# Minibinder design against a mycobacterial helix-turn-helix regulator

The target is a helix-turn-helix transcriptional regulator from Mycobacteriaceae.

Target sequence: MKVTRNLEVSEESRRAADLTRTARHLIRDLVAAREAKNLTAAEVAEMVGVHRSVISKFENQTEDPKLSTLLRYAHAVGVDLDFGVRQSNSRTPRRLRPGSSIYSPVGQTTPL

Starting binder: SIYNNPFLSPRQKILFPGMQKLFKARGSKKGIALLEKVLAEKRPPTAKQQDELLDLYDAAIAQ

Predicted starting complex, target first:
């Protein structure tokens, strides 16, 4: 086992960062979908049935949303979500580029 | 401490200590400064701050 790099970034820390980045990019993509349909945040709040501050906090990502809020937002802006659970493959190095996400856009052909 | 900060999410309480350790280990002065600022503020980190922290973390990993 290669201790030096693993010691500096634990598997737990790497997974937490990767999951966080995935979640942030998902919400960013949802906001882009809202904007592409010319929906305002206030209109989405009405469609979801929540106070506009709930949508504002969701979009600004200042706190973790409930899963139900995520799903209802996606429904309101007219998109589908594709969730998958995979075994963590820590033996394969994560592709690293500054300012880059490992999150793949919908439509990438990478197998699940 | 990070764990007792009421403005951080549970995920941030796991993520931020690892970031701090890595920034220090790799000499990321910008990462250390931004994280200290975020921890001193009496509010949740902004989306911009969260994105900046992740970018600095990625840069530190790539070193």

None of these binders has been made or assayed, so every structure and binding effect here is a prediction.

## Step 1: L15Y and G18L

Both changes enlarge residues in the binder's first helix. The starting design has no reliable pose, so the contacts of L15 and G18 are unknown.

By the model, the variant is less likely to bind, and the starting design remains the parent. The pose is still uncertain, leaving no contacts to explain the drop.

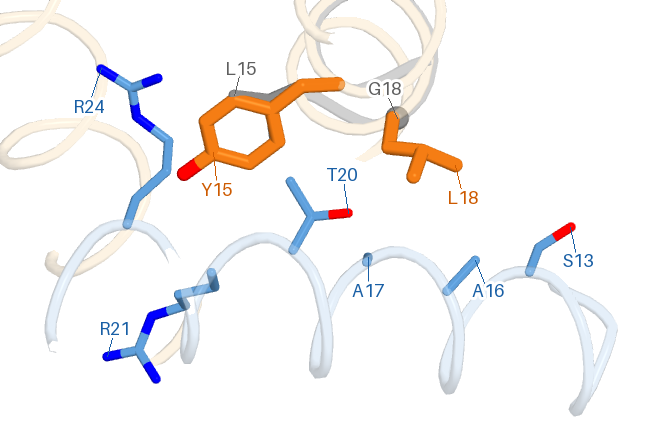
L15Y and G18L near target S13, A17 and T20, with the old binder laid onto the new pose (old side chains gray, new ones orange, target residues blue). In every panel, a dashed line is a polar contact in that particular model; the text follows the consensus of the predictions, so the two can differ.

## Step 2: L15M

The binder's L15, still without known contacts, becomes methionine.

The model finds this design more likely to bind, and it becomes the parent. M15 packs against target A16, A17 and T20, and its backbone hydrogen-bonds to target S13. A flexible, unbranched chain may lie over these small helical residues more easily than leucine does.

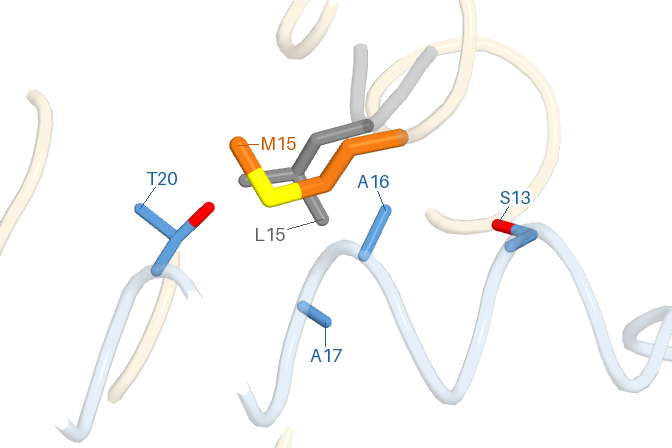
L15M with target S13, A16, A17 and T20.

## Step 3: P17V and T46N

The binder's P17 is in the first helix and T46 is in a loop. Neither touches the target consistently.

The pair is far more likely to bind, by the model, and both changes carry forward. V17 makes no lasting contact, and N46 only grazes target N60 and T62. Binder I14 now packs on target S13 and takes over the backbone hydrogen bond from M15. Binder P44 meets target T62, while A47 and Q50 lose hydrogen bonds to target R24. Removing a proline may steady the helix, but the effects of the two changes cannot be separated.

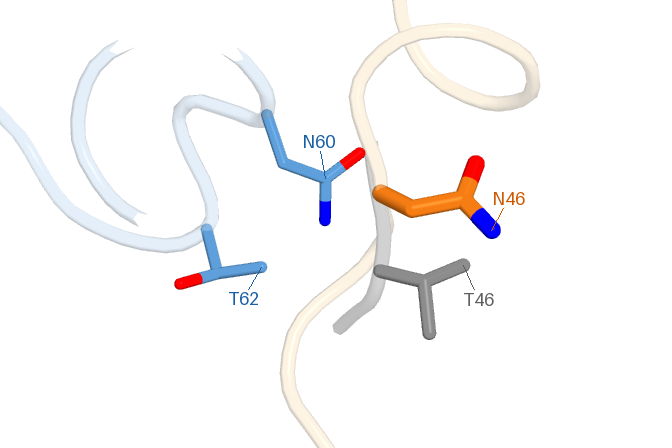
T46N with target N60 and T62.

## Step 4: R43K

R43, in a binder loop, has no regular contact with the target.

The predicted chance of binding is about the same with lysine, so the parent stays. K43 keeps the positive charge and also remains clear of the interface.

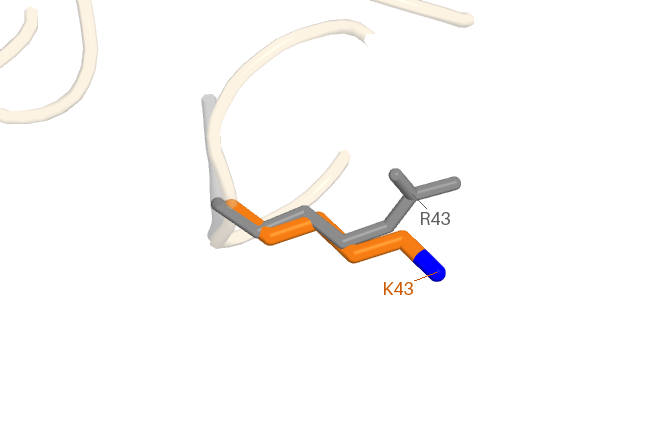
R43K, with no target residue close enough to draw.

## Step 5: M15Q

Glutamine replaces the binder methionine that covers target A16, A17 and T20.

The model sees little difference, and M15 is kept. Q15 covers the same residues and adds a hydrogen bond to target T20. Binder R11 gains packing on target L19, while P44 and Q50 lose contacts with the target's Q61–T62 loop. Glutamine is also long and unbranched near the backbone, so shape may matter more here than polarity.

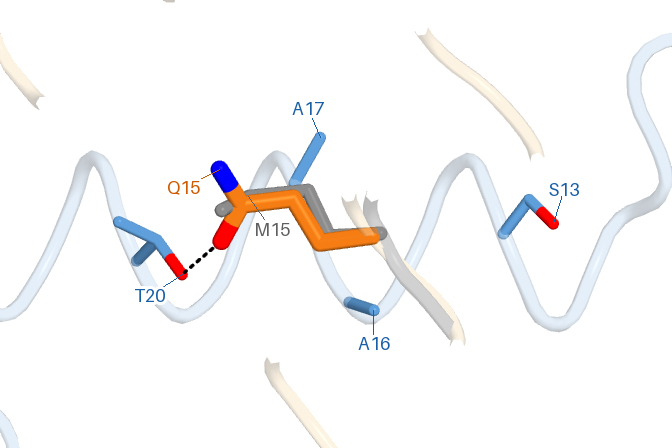
M15Q with target S13, A16, A17 and T20.

## Step 6: D58M

D58, in the binder's third helix, forms a salt bridge with target R21.

Methionine makes the design less likely to bind, by the model, and is dropped. M58 packs on target A17 and R21 but cannot pair with the arginine's charge, which probably accounts for the decline. Binder A47 also trades its hold on target N60 for a hydrogen bond to target R24.

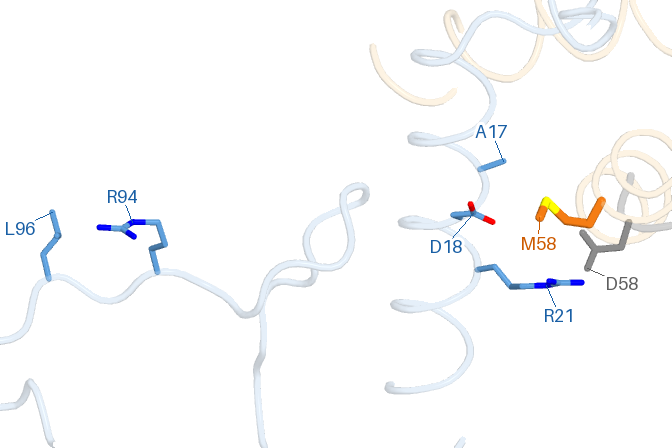
D58M with target A17, D18 and R21.

## Step 7: L22V

The binder's L22, in the first helix, rests on target V9.

With valine, the design is about as likely to bind in the model, and the parent is unchanged. V22 rests on target L7 instead, apparently exchanging one hydrophobic contact for a comparable one.

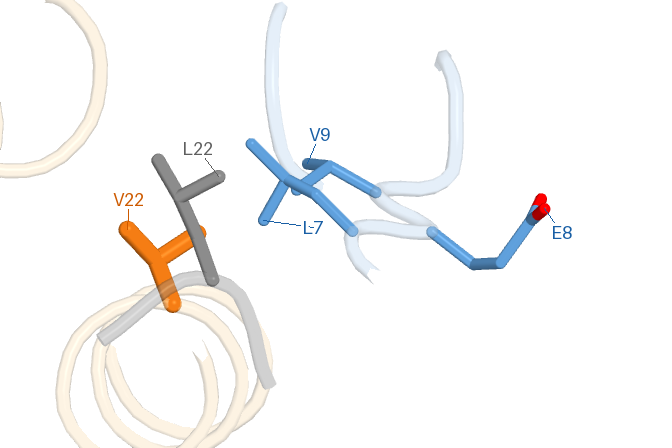
L22V with target L7, E8 and V9.

## Step 8: L22F and P45S

Binder L22 packs on target V9, and P45, in a loop, brushes target Q61 and T62.

The model rates the combination less likely to bind, so neither change is kept. F22 spreads over target L7, E8 and V9, and S45 hydrogen-bonds to target T62 through both backbone and side chain. However, binder I14 loses its hydrogen bond to target S13, and Q50 shifts from target R24 and Q61 toward T20 and T62. The new contacts may come at the expense of the wider fit, though either change could be responsible.

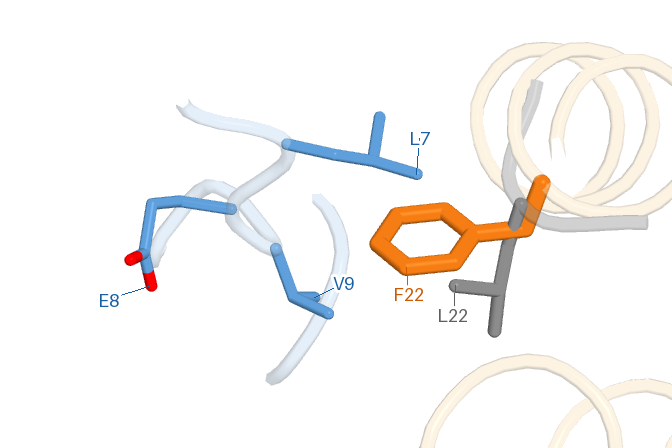
L22F with target L7, E8 and V9.

## Step 9: R26F

R26, at the end of the binder's first helix, lightly touches target L7.

Binding is predicted to be less likely with phenylalanine, and R26 stays. F26 only skims target R5, and binder L22 comes off target V9. The ring seems to disturb nearby packing while finding little of its own.

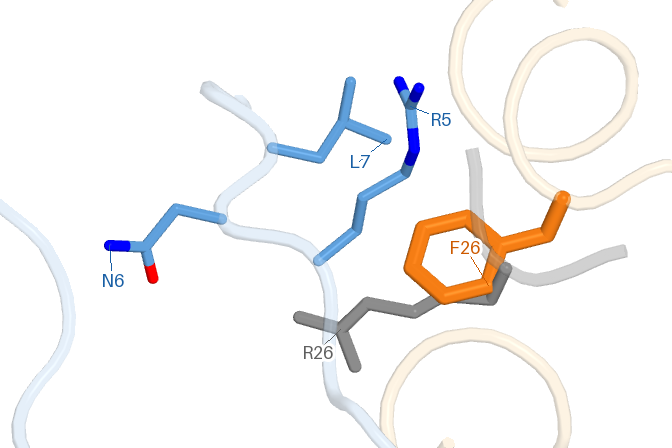
R26F with target R5, N6 and L7.

## Step 10: M15L and N46S

Binder M15, which lies on target A16, A17 and T20, reverts to leucine. N46, at the fringe of target N60 and T62, becomes serine.

This variant is far less likely to bind, by the model, and is set aside. L15 no longer reaches target A16, and S46 has no steady partner. Binder I14 leaves target S13, and L54 leaves target T20. The result agrees with methionine's earlier advantage over leucine, but N46S may contribute too.

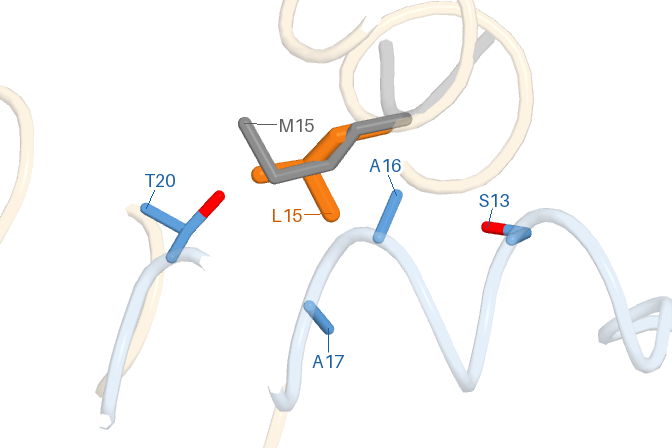
M15L with target S13, A16, A17 and T20.

## Step 11: L54Q

The binder's L54, in the third helix, packs against target A17, T20 and R21, with a backbone hydrogen bond to R21.

In the model, glutamine leaves the design less likely to bind, so leucine is retained. Q54 packs only on target R21, and binder D51 loses its salt bridge with target R28. A polar amide is probably a poor cover for this patch of methyl and methylene groups.

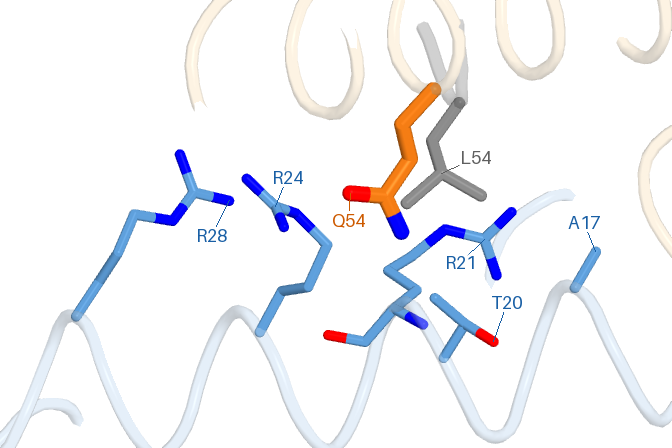
L54Q with target A17, T20, R21, R24 and R28.

## Step 12: G27Y

G27 sits in a binder loop without a steady target contact.

Tyrosine leaves the modelled likelihood of binding essentially level, and the parent stands. The added ring finds no lasting partner on the target either.

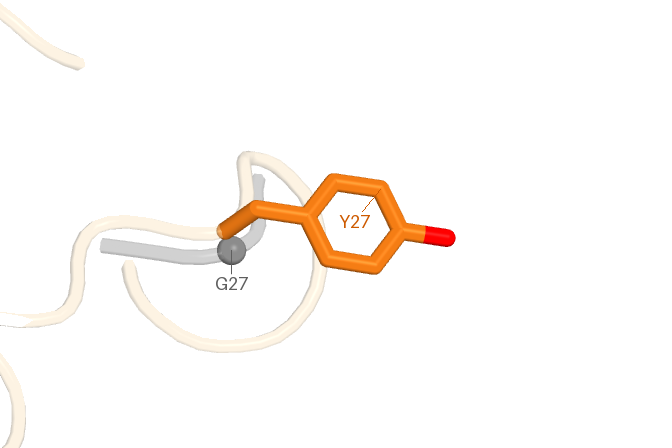
G27Y, with no target residue near enough to show.

## Step 13: Q12M

Q12, early in the binder's first helix, makes no consistent contact with the target.

By the model, the methionine variant is more likely to bind, and it becomes the parent. M12 just reaches target T20. So faint a contact does not readily explain the gain.

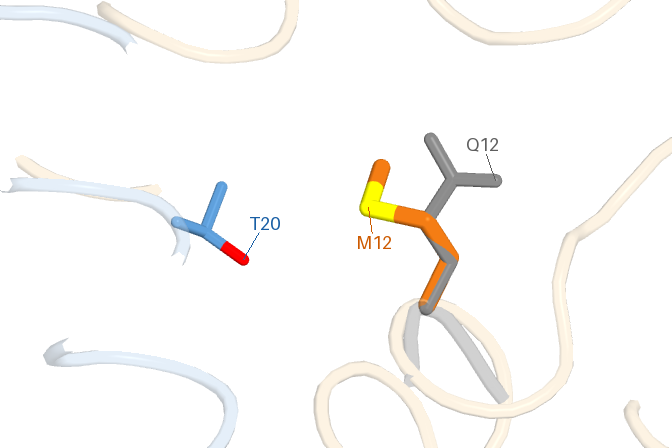
Q12M with target T20, the old binder laid onto the new pose.

## Step 14: K21Y

The binder's K21, in the first helix, makes glancing contact with target E8.

The tyrosine variant is far less likely to bind, by the model, and is discarded. It has no dependable pose. Losing a positive charge near the glutamate could matter, as could the ring's bulk, but no contacts are available to check either idea.

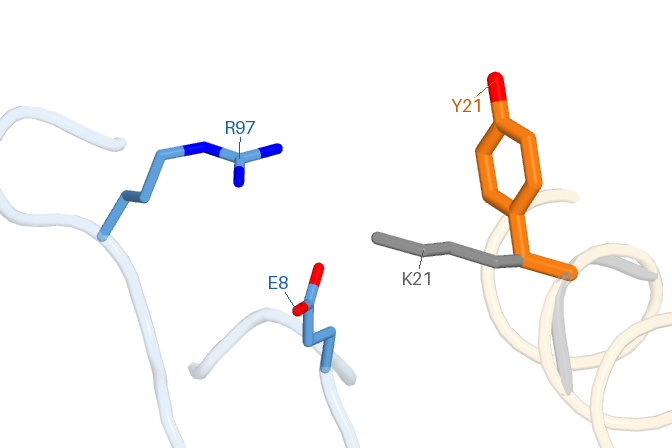
K21Y with target E8 and R97, the variant laid onto the parent's pose.

## Step 15: A47L

A47, at the start of the binder's third helix, packs on target N60 and shares a backbone-to-backbone hydrogen bond with it.

Leucine makes binding less likely in the model, so alanine stays. L47 touches target R24, N60, Q61 and T62, and binder P45 gains a hydrogen bond to T62, but the backbone bond to N60 is gone. The larger side chain may hold the two backbones apart.

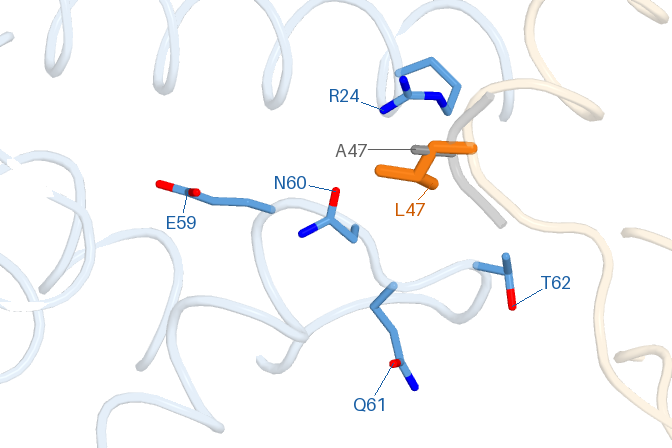
A47L with target R24, N60, Q61 and T62.

## Step 16: G18R

G18, in the binder's first helix, sits just within reach of target S13.

The model finds the arginine variant far less likely to bind and cannot place it with confidence. Glycine is kept. The helices may pass too closely here for a large side chain, which would also fit the decline when G18L accompanied L15Y.

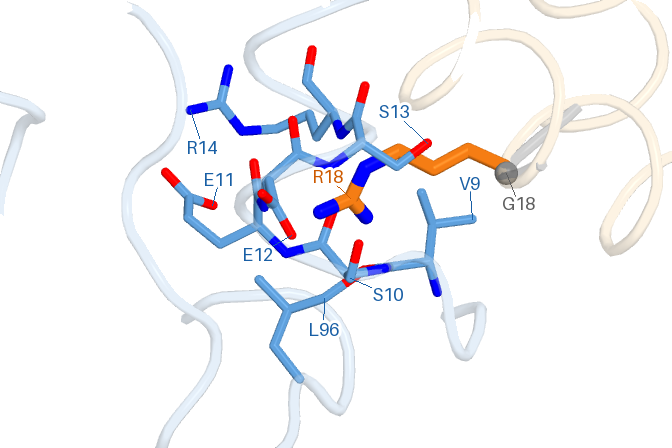
G18R with target V9, E12, S13 and R14, the variant laid onto the parent's pose.

## Step 17: M15P and K21E

Binder M15 covers target A16, A17 and T20, while K21 grazes target E8.

Together, the changes make binding far less likely, by the model, and neither is adopted. No reliable pose remains. Proline could distort the helix and remove methionine's packing, while glutamate could repel target E8. Either might be enough.

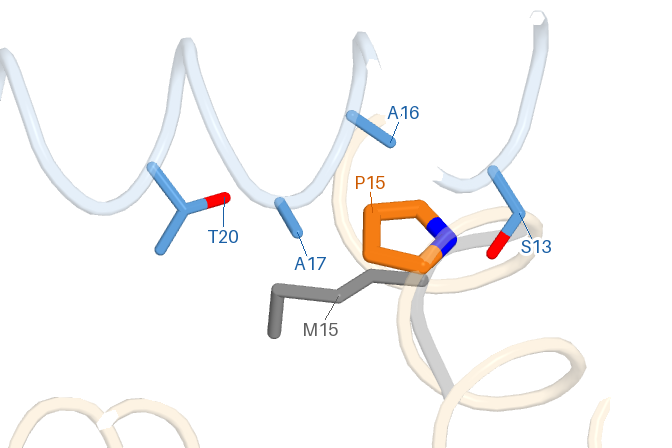
M15P with target S13, A16, A17 and T20, the variant laid onto the parent's pose.

## Step 18: Y57W and I61L

In the binder's third helix, Y57 packs on target A17 and I61 brushes target R5.

The variant is about as likely to bind as the parent, by the model, and does not replace it. W57 keeps target A17 and extends to V9, while L61 has no regular contact. These differences may offset each other or simply matter little.

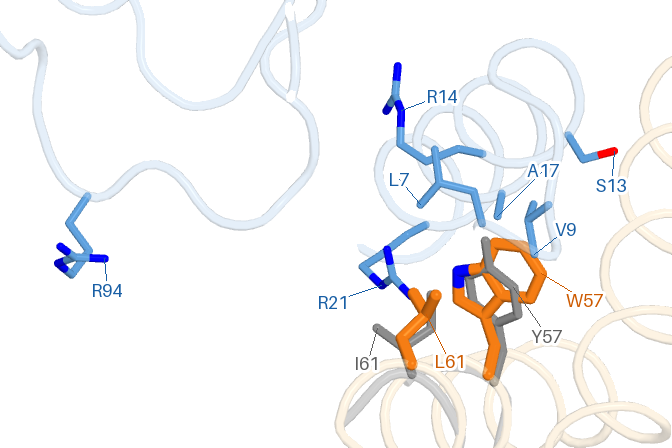
Y57W and I61L with target residues including V9, A17 and R21.

## The resulting design

The best design comes from step 13 and carries Q12M, L15M, P17V and T46N. By the model, it is far more likely to bind than the starting design, and its interface is confidently predicted.

Final binder: SIYNNPFLSPRMKIMFVGMQKLFKARGSKKGIALLEKVLAEKRPPNAKQQDELLDLYDAAIAQ

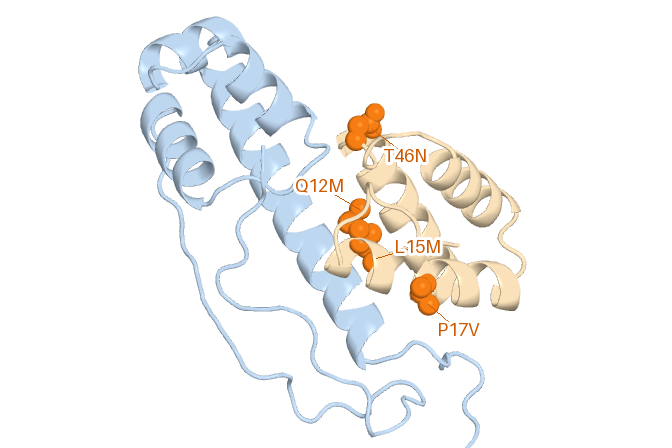
The final complex, with the target pale blue, the binder pale orange and side chains that differ from the start as orange spheres.

## What this target wants

The predictions favor a binder whose first and third helices cover the target helix running from E12 to R28. Binder I14, M15, L54 and Y57 supply the packing around target S13, A16, A17 and T20. Position 15 does best with a long, flexible side chain, either methionine or glutamine, and position 54 prefers leucine to glutamine. At the edge, leucine or valine at binder position 22 suits target V9 or L7.

Charge pairs surround this patch: binder D58 with target R21, D51 with target R24 and R28, and R11 with target D64. Only D58 is tested directly, and the model prefers its acid to methionine.

The predictions also favor glycine at binder position 18, alanine at 47, lysine at 21 and arginine at 26. M12 and the V17/N46 pair help despite little direct contact. Avoid bulk at 18 and 47, aromatic rings at 21 and 26, and added contacts that cost an existing salt bridge or backbone hydrogen bond.